Side-chain choices in a minibinder against a Paenibacillus transcriptional regulator

The starting design is a helical minibinder of 69 residues that rests its first two helices against a transcriptional regulator from Paenibacillus. No binding has been measured here: every structure and every effect is a computed prediction.

Target sequence: MVLNRKRPFESVNKTNKVSRILKVQEFIDFFVLAEIIQQPRYVRELDELMVKHLQGIGVNVSYMSKRLDFMEQEGYITRFWDNEDKRHNHYCKITDTGTDYFKKLLQSVPDKVNEALMFYKSLDNYINKFGKVNFIK

Starting design: SRLIEFYASALKDYPSRSTVAFLNRMLLRAFRDGGVSKEEVEEAFERVRRRYPRFARQTERDMEELRRQ

Predicted complex (target, then binder):
């Protein structure tokens, strides 16, 4: 059956439940701001840090680049070159407005991560119900 | 430093267990990476111990980790 309404059902309902736990965009923004508040960093460095610490599964460089563009448009970050003549690395630096945004993420992201952990723990218990009972602490 | 100012500001606005845990771990990593001094981190942790008694035990554990580095 083909739905004739273009915006309300397919775009809104499919994402709302998943995004309540933790949105990919929130995760990327949180990670980036946590890393650049410590020191300015360029995109490849951020990608490498994510792979090193978080495996980076489900996030690619194009998604990260889109979030960096968004945060620059909102004034949360600024960019500068390591050397204007050579332009090897394009660093991202957090702004004062960006620190306010990061504080908002701090208010919600850790709680959403905890909710996701409890969800996956519940799902693991459900899966084990159909086999050998295994209590994970 | 900007990180220390952020630490103080974020705790003032959102003094929760998860905020303290995250910020303390961030300072420890920043010290390991050379971005803040040991003295800056010690002062920040001592302020949390004093102002937020409910986080004192957690912060004491993080101070012990700082001293091991």
């Amino acid at each position: 059956m083909v739905l004739n309404r273009k915006r309300p059902f397919e775009s809104v309902n499919k994402t709302n439940k998943v995004s309540r736990i933790l949105k990919v965009q929130e995760f990327i923004d949180f990670f980036v701001l946590a890393e650049i508040i410590q020191q300015p960093r360029y995109v490849r460095e951020l990608d490498e840090l994510m792979v090193k610490h978080l495996q980076g599964i489900g996030v690619n460089v194009s998604y990260m680049s889109k979030r960096l563009d968004f945060m620059e448009q909102e004034g949360y970050i600024t960019r500068f070159w390591d050397n204007e003549d050579k332009r090897h690395n394009h660093y991202c630096k957090i702004t004062d407005t960006g620190t306010d945004y990061f504080k908002k993420l701090l208010q919600s992201v850790p709680d959403k991560v905890n909710e996701a952990l409890m969800f996956y723990k519940s799902l693991d218990n459900y899966i084990n119900k159909f086999g050998k009972v295994n209590f994970i602490k | 430093s900007r990180l220390i100012e952020f630490y103080a500001s974020a705790l003032k606005d959102y003094p929760s267990r998860s905020t303290v845990a995250f910020l303390n771990r961030m300072l420890l990593r920043a010290f390991r990476d050379g971005g803040v001094s040991k003295e800056e981190v010690e002062e920040a942790f001592e302020r949390v111990r004093r102002r937020y008694p409910r986080f004192a035990r957690q912060t004491e554990r993080d101070m012990e980790e700082l001293r091991r580095q």

On binder helix 1, Phe6 packs against the target's Ile37, Phe102, Lys103 and Leu106, while Ser9, Ala10 and Asp13 gather around the same lysine. On helix 2, Phe22, Leu23 and Met26 cover a largely nonpolar stretch of the target that includes Phe30, Ala34, Ile37, Phe102 and Leu106. Binder Arg2 and Arg29 form salt bridges with target Asp96 and Glu35, respectively. All substitutions are in the binder, and each trial is built on and compared with the current lead, initially the starting design.

Trial 1, p.Phe6Val + p.Ser9Asp + p.Thr19Phe + p.Arg29Asp, is predicted to be strongly deleterious. The variant cannot be placed reliably on the target, so only the old contacts can guide us. Valine is probably too short to fill the space around Phe6, and aspartate at position 29 would face target Glu35 with the same charge. With four changes at once, blame cannot be assigned.

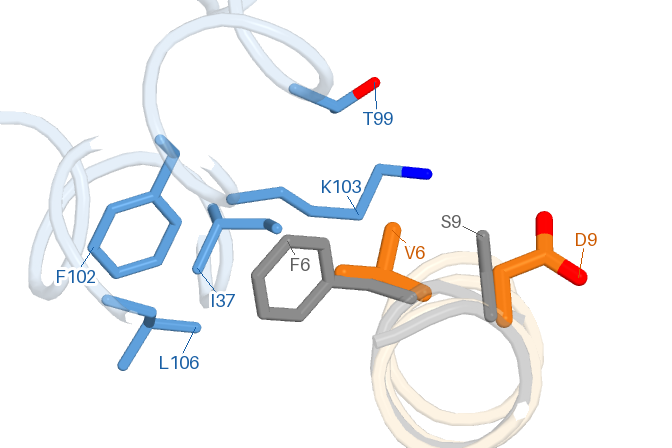
Close-up of p.Phe6Val + p.Ser9Asp, overlaid on the earlier design's pose, with old side chains gray, new ones orange and target Ile37, Thr99, Phe102, Lys103 and Leu106 blue. In every panel, a dashed line is a polar contact in that particular model; the text counts only contacts that most of the models share.

In trial 2, p.Asp13Glu + p.Ala30Ser + p.Met63Leu, predicted binding is improved. Glu13 keeps the salt bridge to target Lys103 and now also packs against it, plausibly thanks to its extra methylene group. Position 30 only grazes target Gln38 before and after, and position 63 stays off the interface. The three share the credit, and this variant becomes the current lead.

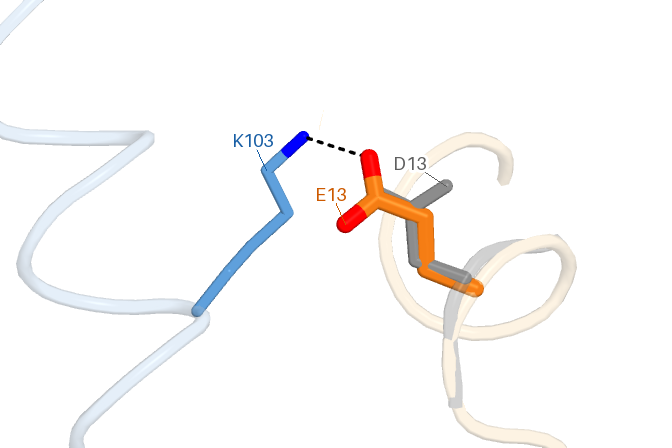
The p.Asp13Glu substitution beside target Lys103.

Trial 3 combines p.Leu3Ala + p.Phe22Leu + p.Arg29His + p.Ser30Ala, and predicted binding is reduced. Shortening Leu3 gives up most of its packing on target Ile37 and Gln38, and Leu22 no longer reaches target Phe102. In the lead, Arg29 both pairs with target Glu35 and hydrogen-bonds to target His53; histidine offers Glu35 only a hydrogen bond and merely packs on His53. Ala30 gains packing on Gln38, apparently too little to compensate.

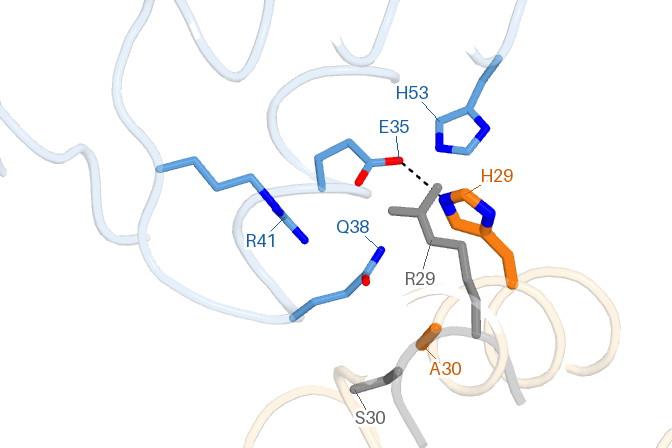
The p.Arg29His + p.Ser30Ala substitutions with target Glu35, Gln38, Arg41 and His53.

Trial 4, p.Phe6Asp + p.Asp33Glu, sharply reduces predicted binding. No dependable binding mode emerges. Asp33 only brushes target Arg41 in the lead, so position 6 is the likelier cause: a small carboxylate is costly to strip of water and would replace little of the ring's nonpolar contact.

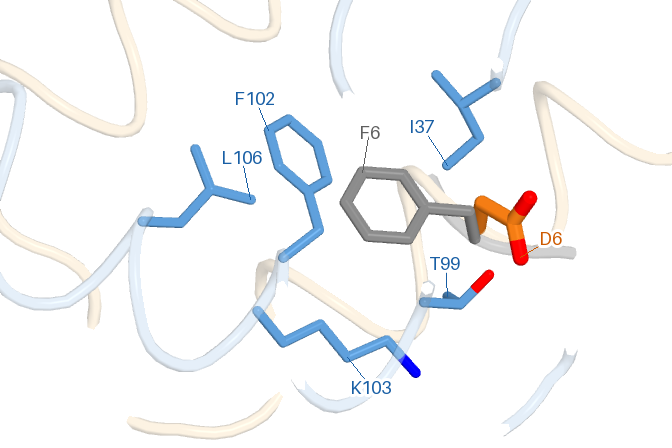
The p.Phe6Asp substitution among target Ile37, Thr99, Phe102, Lys103 and Leu106.

For trial 5, p.Phe6Ser + p.Ala10Asp, the predicted effect is severely deleterious. The complex is too uncertain for new contacts to be read. Serine would leave the space of Phe6 mostly empty. Aspartate might seem a good partner for target Lys103, on which Ala10 packs, but any such attraction fails to rescue the pair.

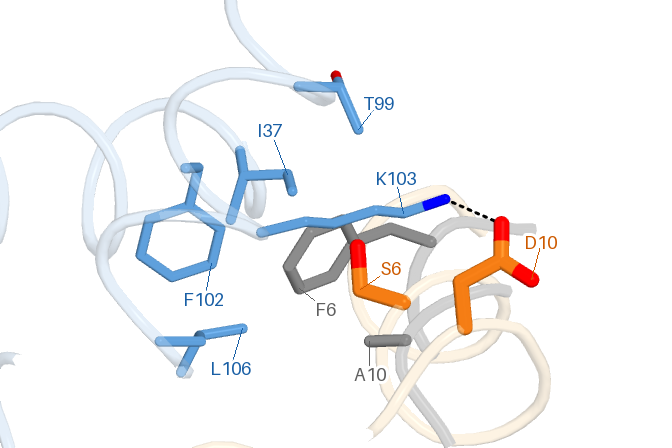
The p.Phe6Ser + p.Ala10Asp substitutions near target Ile37, Phe102, Lys103 and Leu106.

Trial 6, p.Arg29Tyr, is predicted to be deleterious. Tyrosine loses the salt bridge to target Glu35 and the contacts with target His53, and only skims target Gln38. Because this substitution stands alone, we can infer that arginine's charge and reach are worth more than the cost of sitting near the target's positively charged Arg41.

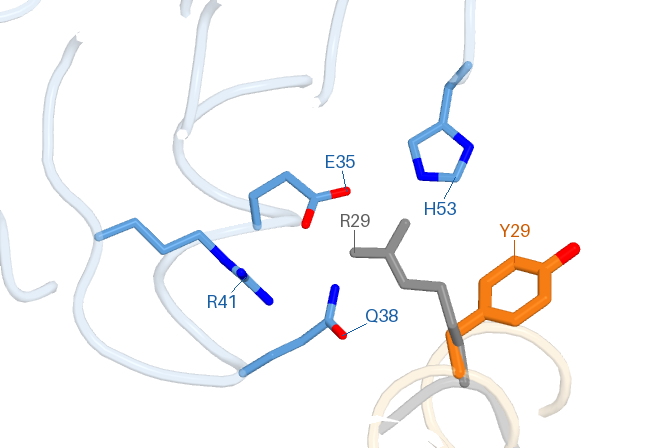
The p.Arg29Tyr substitution with target Glu35, Gln38, Arg41 and His53.

With p.Arg29Met + p.Ser30Pro in trial 7, predicted binding is greatly reduced. The binder finds no well-defined position. Methionine is long and flexible like arginine but has no charge to offer target Glu35. Proline lacks a backbone amide hydrogen and may also distort helix 2.

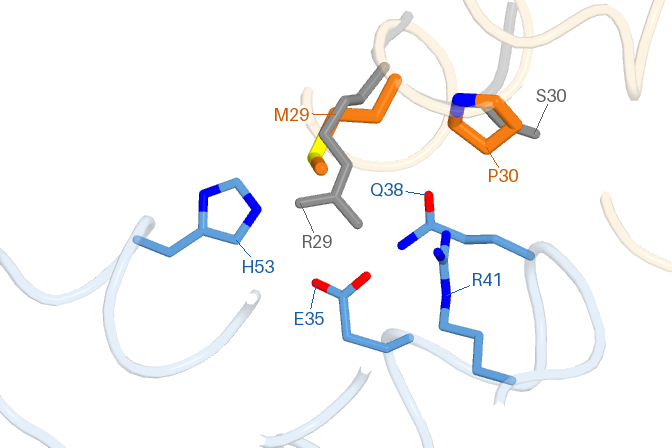
The p.Arg29Met + p.Ser30Pro substitutions near target Glu35, Gln38, Arg41 and His53.

Trial 8, p.Gly35Leu, is predicted to be beneficial. Glycine in this binder loop makes no lasting contact, whereas leucine packs on target Gln38 and Gln39, probably extending the buried surface. Glutamine has a polar tip, but its methylene groups can support a nonpolar neighbor. Elsewhere, binder Ser16 gains a hydrogen bond to target Asp111 and binder Ser18 packs on target Pro110, while some helix 1 contacts lapse. Leu35 joins the current lead.

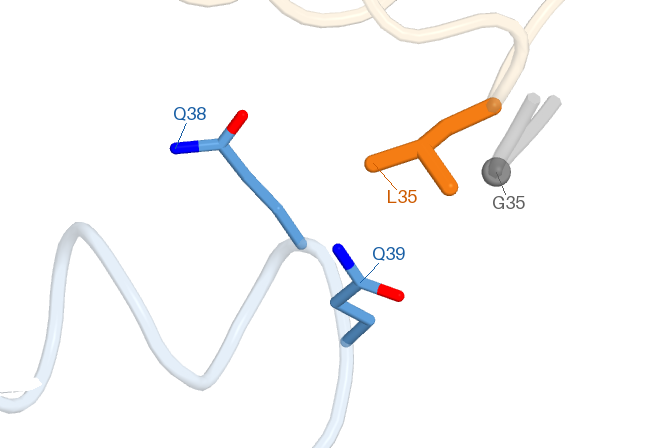
The p.Gly35Leu substitution beside target Gln38 and Gln39.

Trial 9, p.Phe6Leu + p.Ser16Pro + p.Leu35Arg, is predicted to be highly deleterious. Leu6 touches the same target residues as Phe6, though it may fill the space less well. Pro16 trades the hydrogen bond to target Asp111 for packing on it and on Gln107. Arg35 hydrogen-bonds to target Gln39 but leaves Gln38, and binder Arg29 loses target His53. These shifts do not clearly explain so large a drop.

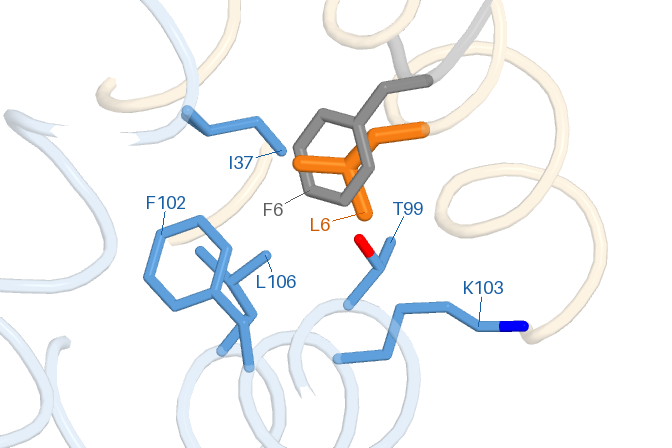
The p.Phe6Leu substitution among target Ile37, Thr99, Phe102, Lys103 and Leu106.

Trial 10, p.Leu11Ile + p.Arg49Lys, improves predicted binding. Neither position has a persistent target contact before or after, so the contacts offer no explanation. An effect on the binder's own fold is possible. Both substitutions are carried forward.

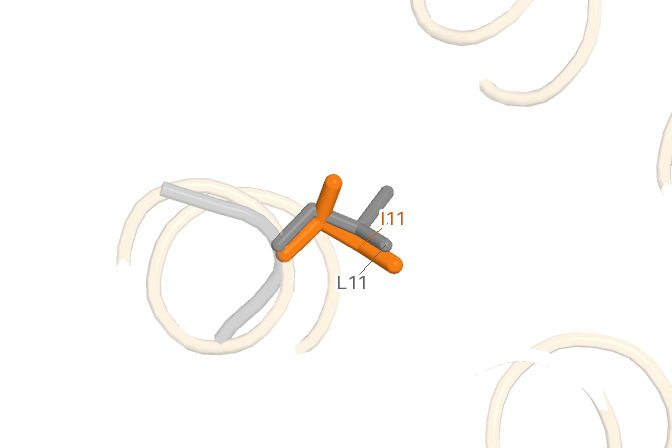
The p.Leu11Ile substitution, with no target residue near enough to be drawn.

In trial 11, p.Arg29Glu + p.Ser30Leu + p.Leu35Ser, predicted binding is much reduced. No reliable complex is obtained. Glutamate would turn the attraction to target Glu35 into repulsion. Leu30 cannot make the hydrogen bond that Ser30 now gives target Gln38, and Ser35 would surrender most of the leucine's packing.

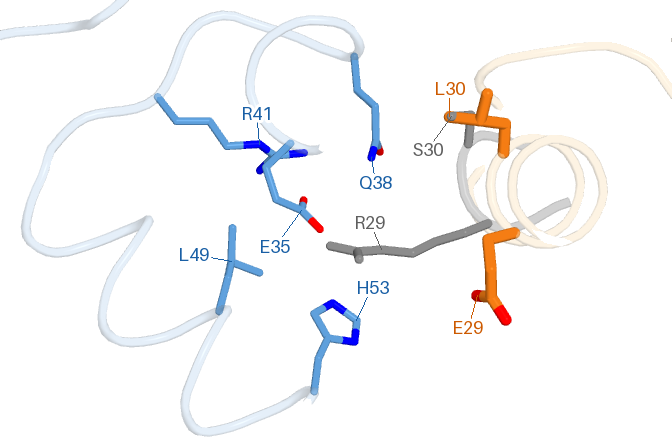
The p.Arg29Glu + p.Ser30Leu substitutions with target Glu35, Gln38, Arg41, Leu49 and His53.

Trial 12, p.Gln58Leu, is predicted to be neutral. This helix 4 position stays clear of the target with either side chain. Binder Tyr14 gains packing on target Gln107 while binder Ser16, Ser18 and Thr19 lose contacts, a reminder that modelled contacts can shift with little net effect. The current lead is retained.

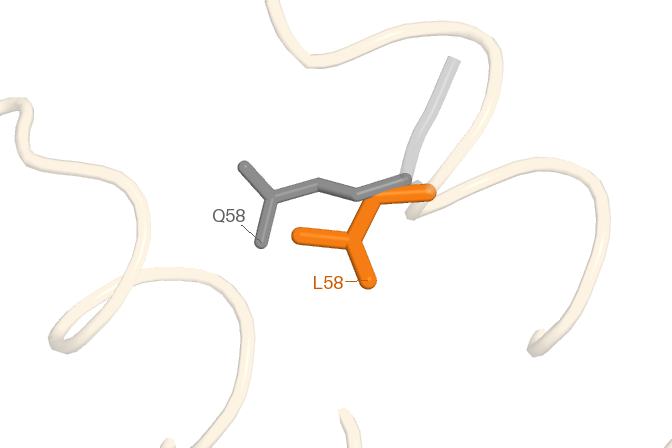
The p.Gln58Leu substitution, with no target residue within drawing range.

Trial 13 makes p.Phe6Tyr + p.Met26Arg + p.Arg29Glu + p.Leu35Val, and predicted binding falls steeply. The binder's placement is unresolved. Tyrosine would bring a hydroxyl into largely nonpolar surroundings, Arg26 would put a charge where methionine packs on target Gln38, and Glu29 would again face target Glu35. Any of these could contribute, as could the shorter Val35.

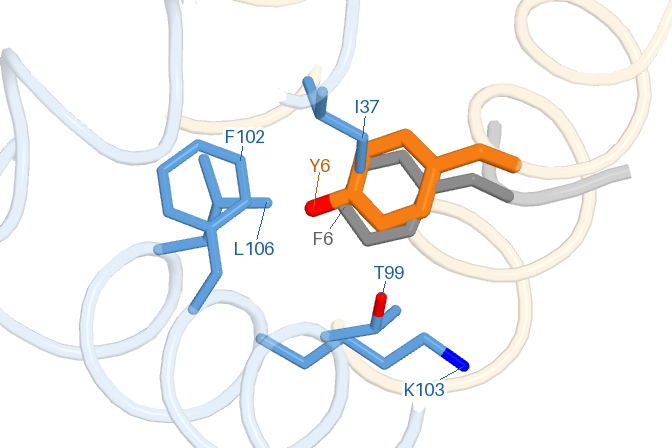
The p.Phe6Tyr substitution among target Ile37, Thr99, Phe102, Lys103 and Leu106.

The prediction for trial 14, p.Ala10Gly + p.Ser18Asp + p.Phe22Tyr + p.Arg29Leu, is strongly deleterious. There is no trustworthy pose to inspect. Leucine cannot form the salt bridge to target Glu35, and glycine tends to loosen helices. Asp18 would add negative charge near target Asp111, while Tyr22 would bring a polar group toward target Phe30 and Leu106.

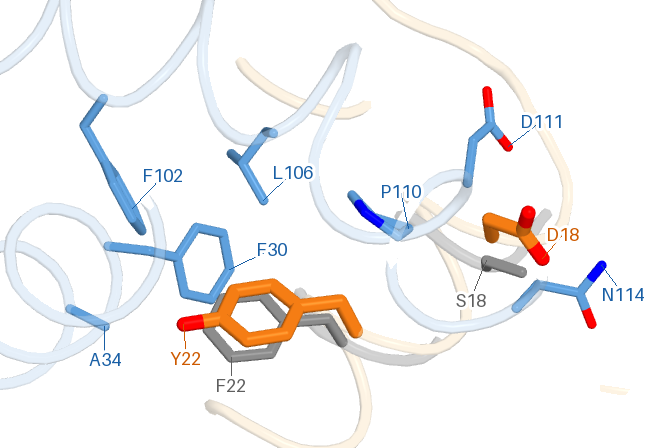
The p.Phe22Tyr + p.Ser18Asp substitutions with target Phe30, Phe102, Leu106, Pro110 and Asp111.

Trial 15, p.Phe6Trp + p.Ser9Glu + p.Ala10Gly, greatly reduces predicted binding. Trp6 keeps most of the ring's partners but loses target Lys103. Glu9 barely reaches that lysine, to which Ser9 hydrogen-bonds in the lead, and Gly10 has no steady contact. Binder Leu3 also comes off target Ile37. The bulkier ring, the flexible glycine or both may unseat helix 1.

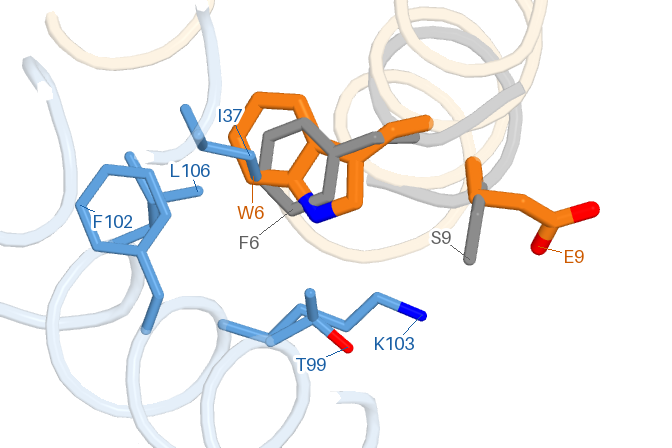
The p.Phe6Trp + p.Ser9Glu substitutions near target Ile37, Phe102, Lys103 and Leu106.

Trial 16, p.Ser9Glu + p.Ala10Ser + p.Arg54Glu + p.Gln58Leu, is predicted to be beneficial. Here, with Phe6 intact and no glycine at position 10, Glu9 forms a salt bridge with target Lys103, so glutamates one helical turn apart flank the lysine. Ser10 lightly touches target Lys103 and Leu106, and positions 54 and 58 remain off the interface. Binder Tyr14 gains hydrogen bonds to target Asp111 and the Gln107 backbone, while binder Arg29 stops packing on target His53. The new salt bridge is a plausible cause, though it is not tested alone. All four substitutions are kept.

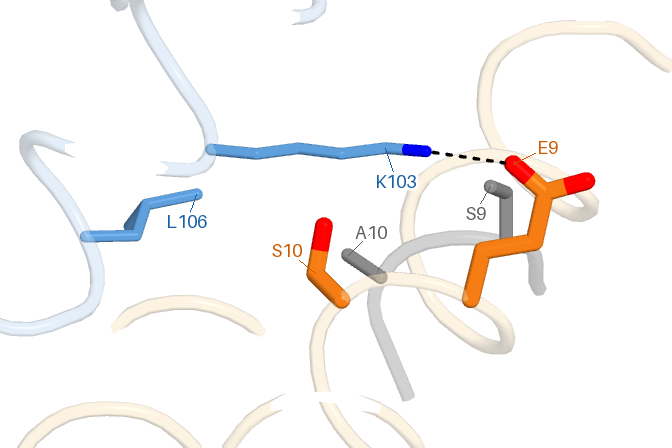
The p.Ser9Glu + p.Ala10Ser substitutions beside target Lys103 and Leu106.

That variant is the best design overall, combining the substitutions of trials 2, 8, 10 and 16. Its predicted binding is far better than that of the starting design, and its interface is modelled with confidence.

Final design: SRLIEFYAESIKEYPSRSTVAFLNRMLLRSFRDGLVSKEEVEEAFERVKRRYPEFARLTERDLEELRRQ

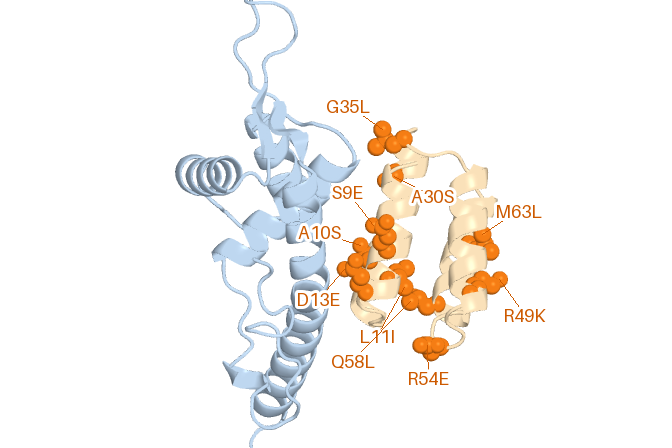
The whole final complex, with the target pale blue, the binder pale orange and side chains that differ from the start as orange spheres.

For this target, the predictions favor a nonpolar center. Binder Phe6 sits among target Ile37, Thr99, Phe102, Lys103 and Leu106, supported by binder Leu3, Phe22, Leu23 and Met26. Every variant that replaces Phe6, whether with a smaller, larger or more polar residue, is predicted to bind far worse, although each also carries other substitutions.

Around that center, the predictions favor complementary charges: glutamates at binder positions 9 and 13 for target Lys103, and arginine at position 29 for target Glu35. At one edge, leucine at binder position 35 and serine at position 30 suit target Gln38. At the other, binder Tyr14, Ser16 and Thr19 supply hydrogen bonds to target Asp111 and the backbone of Leu106 and Gln107.

The same predictions argue against shrinking the nonpolar contact residues or making them polar, and against neutralizing or reversing the charge at position 29. More tentatively, they disfavor glycine or proline within the binding helices, and proline in place of Ser16.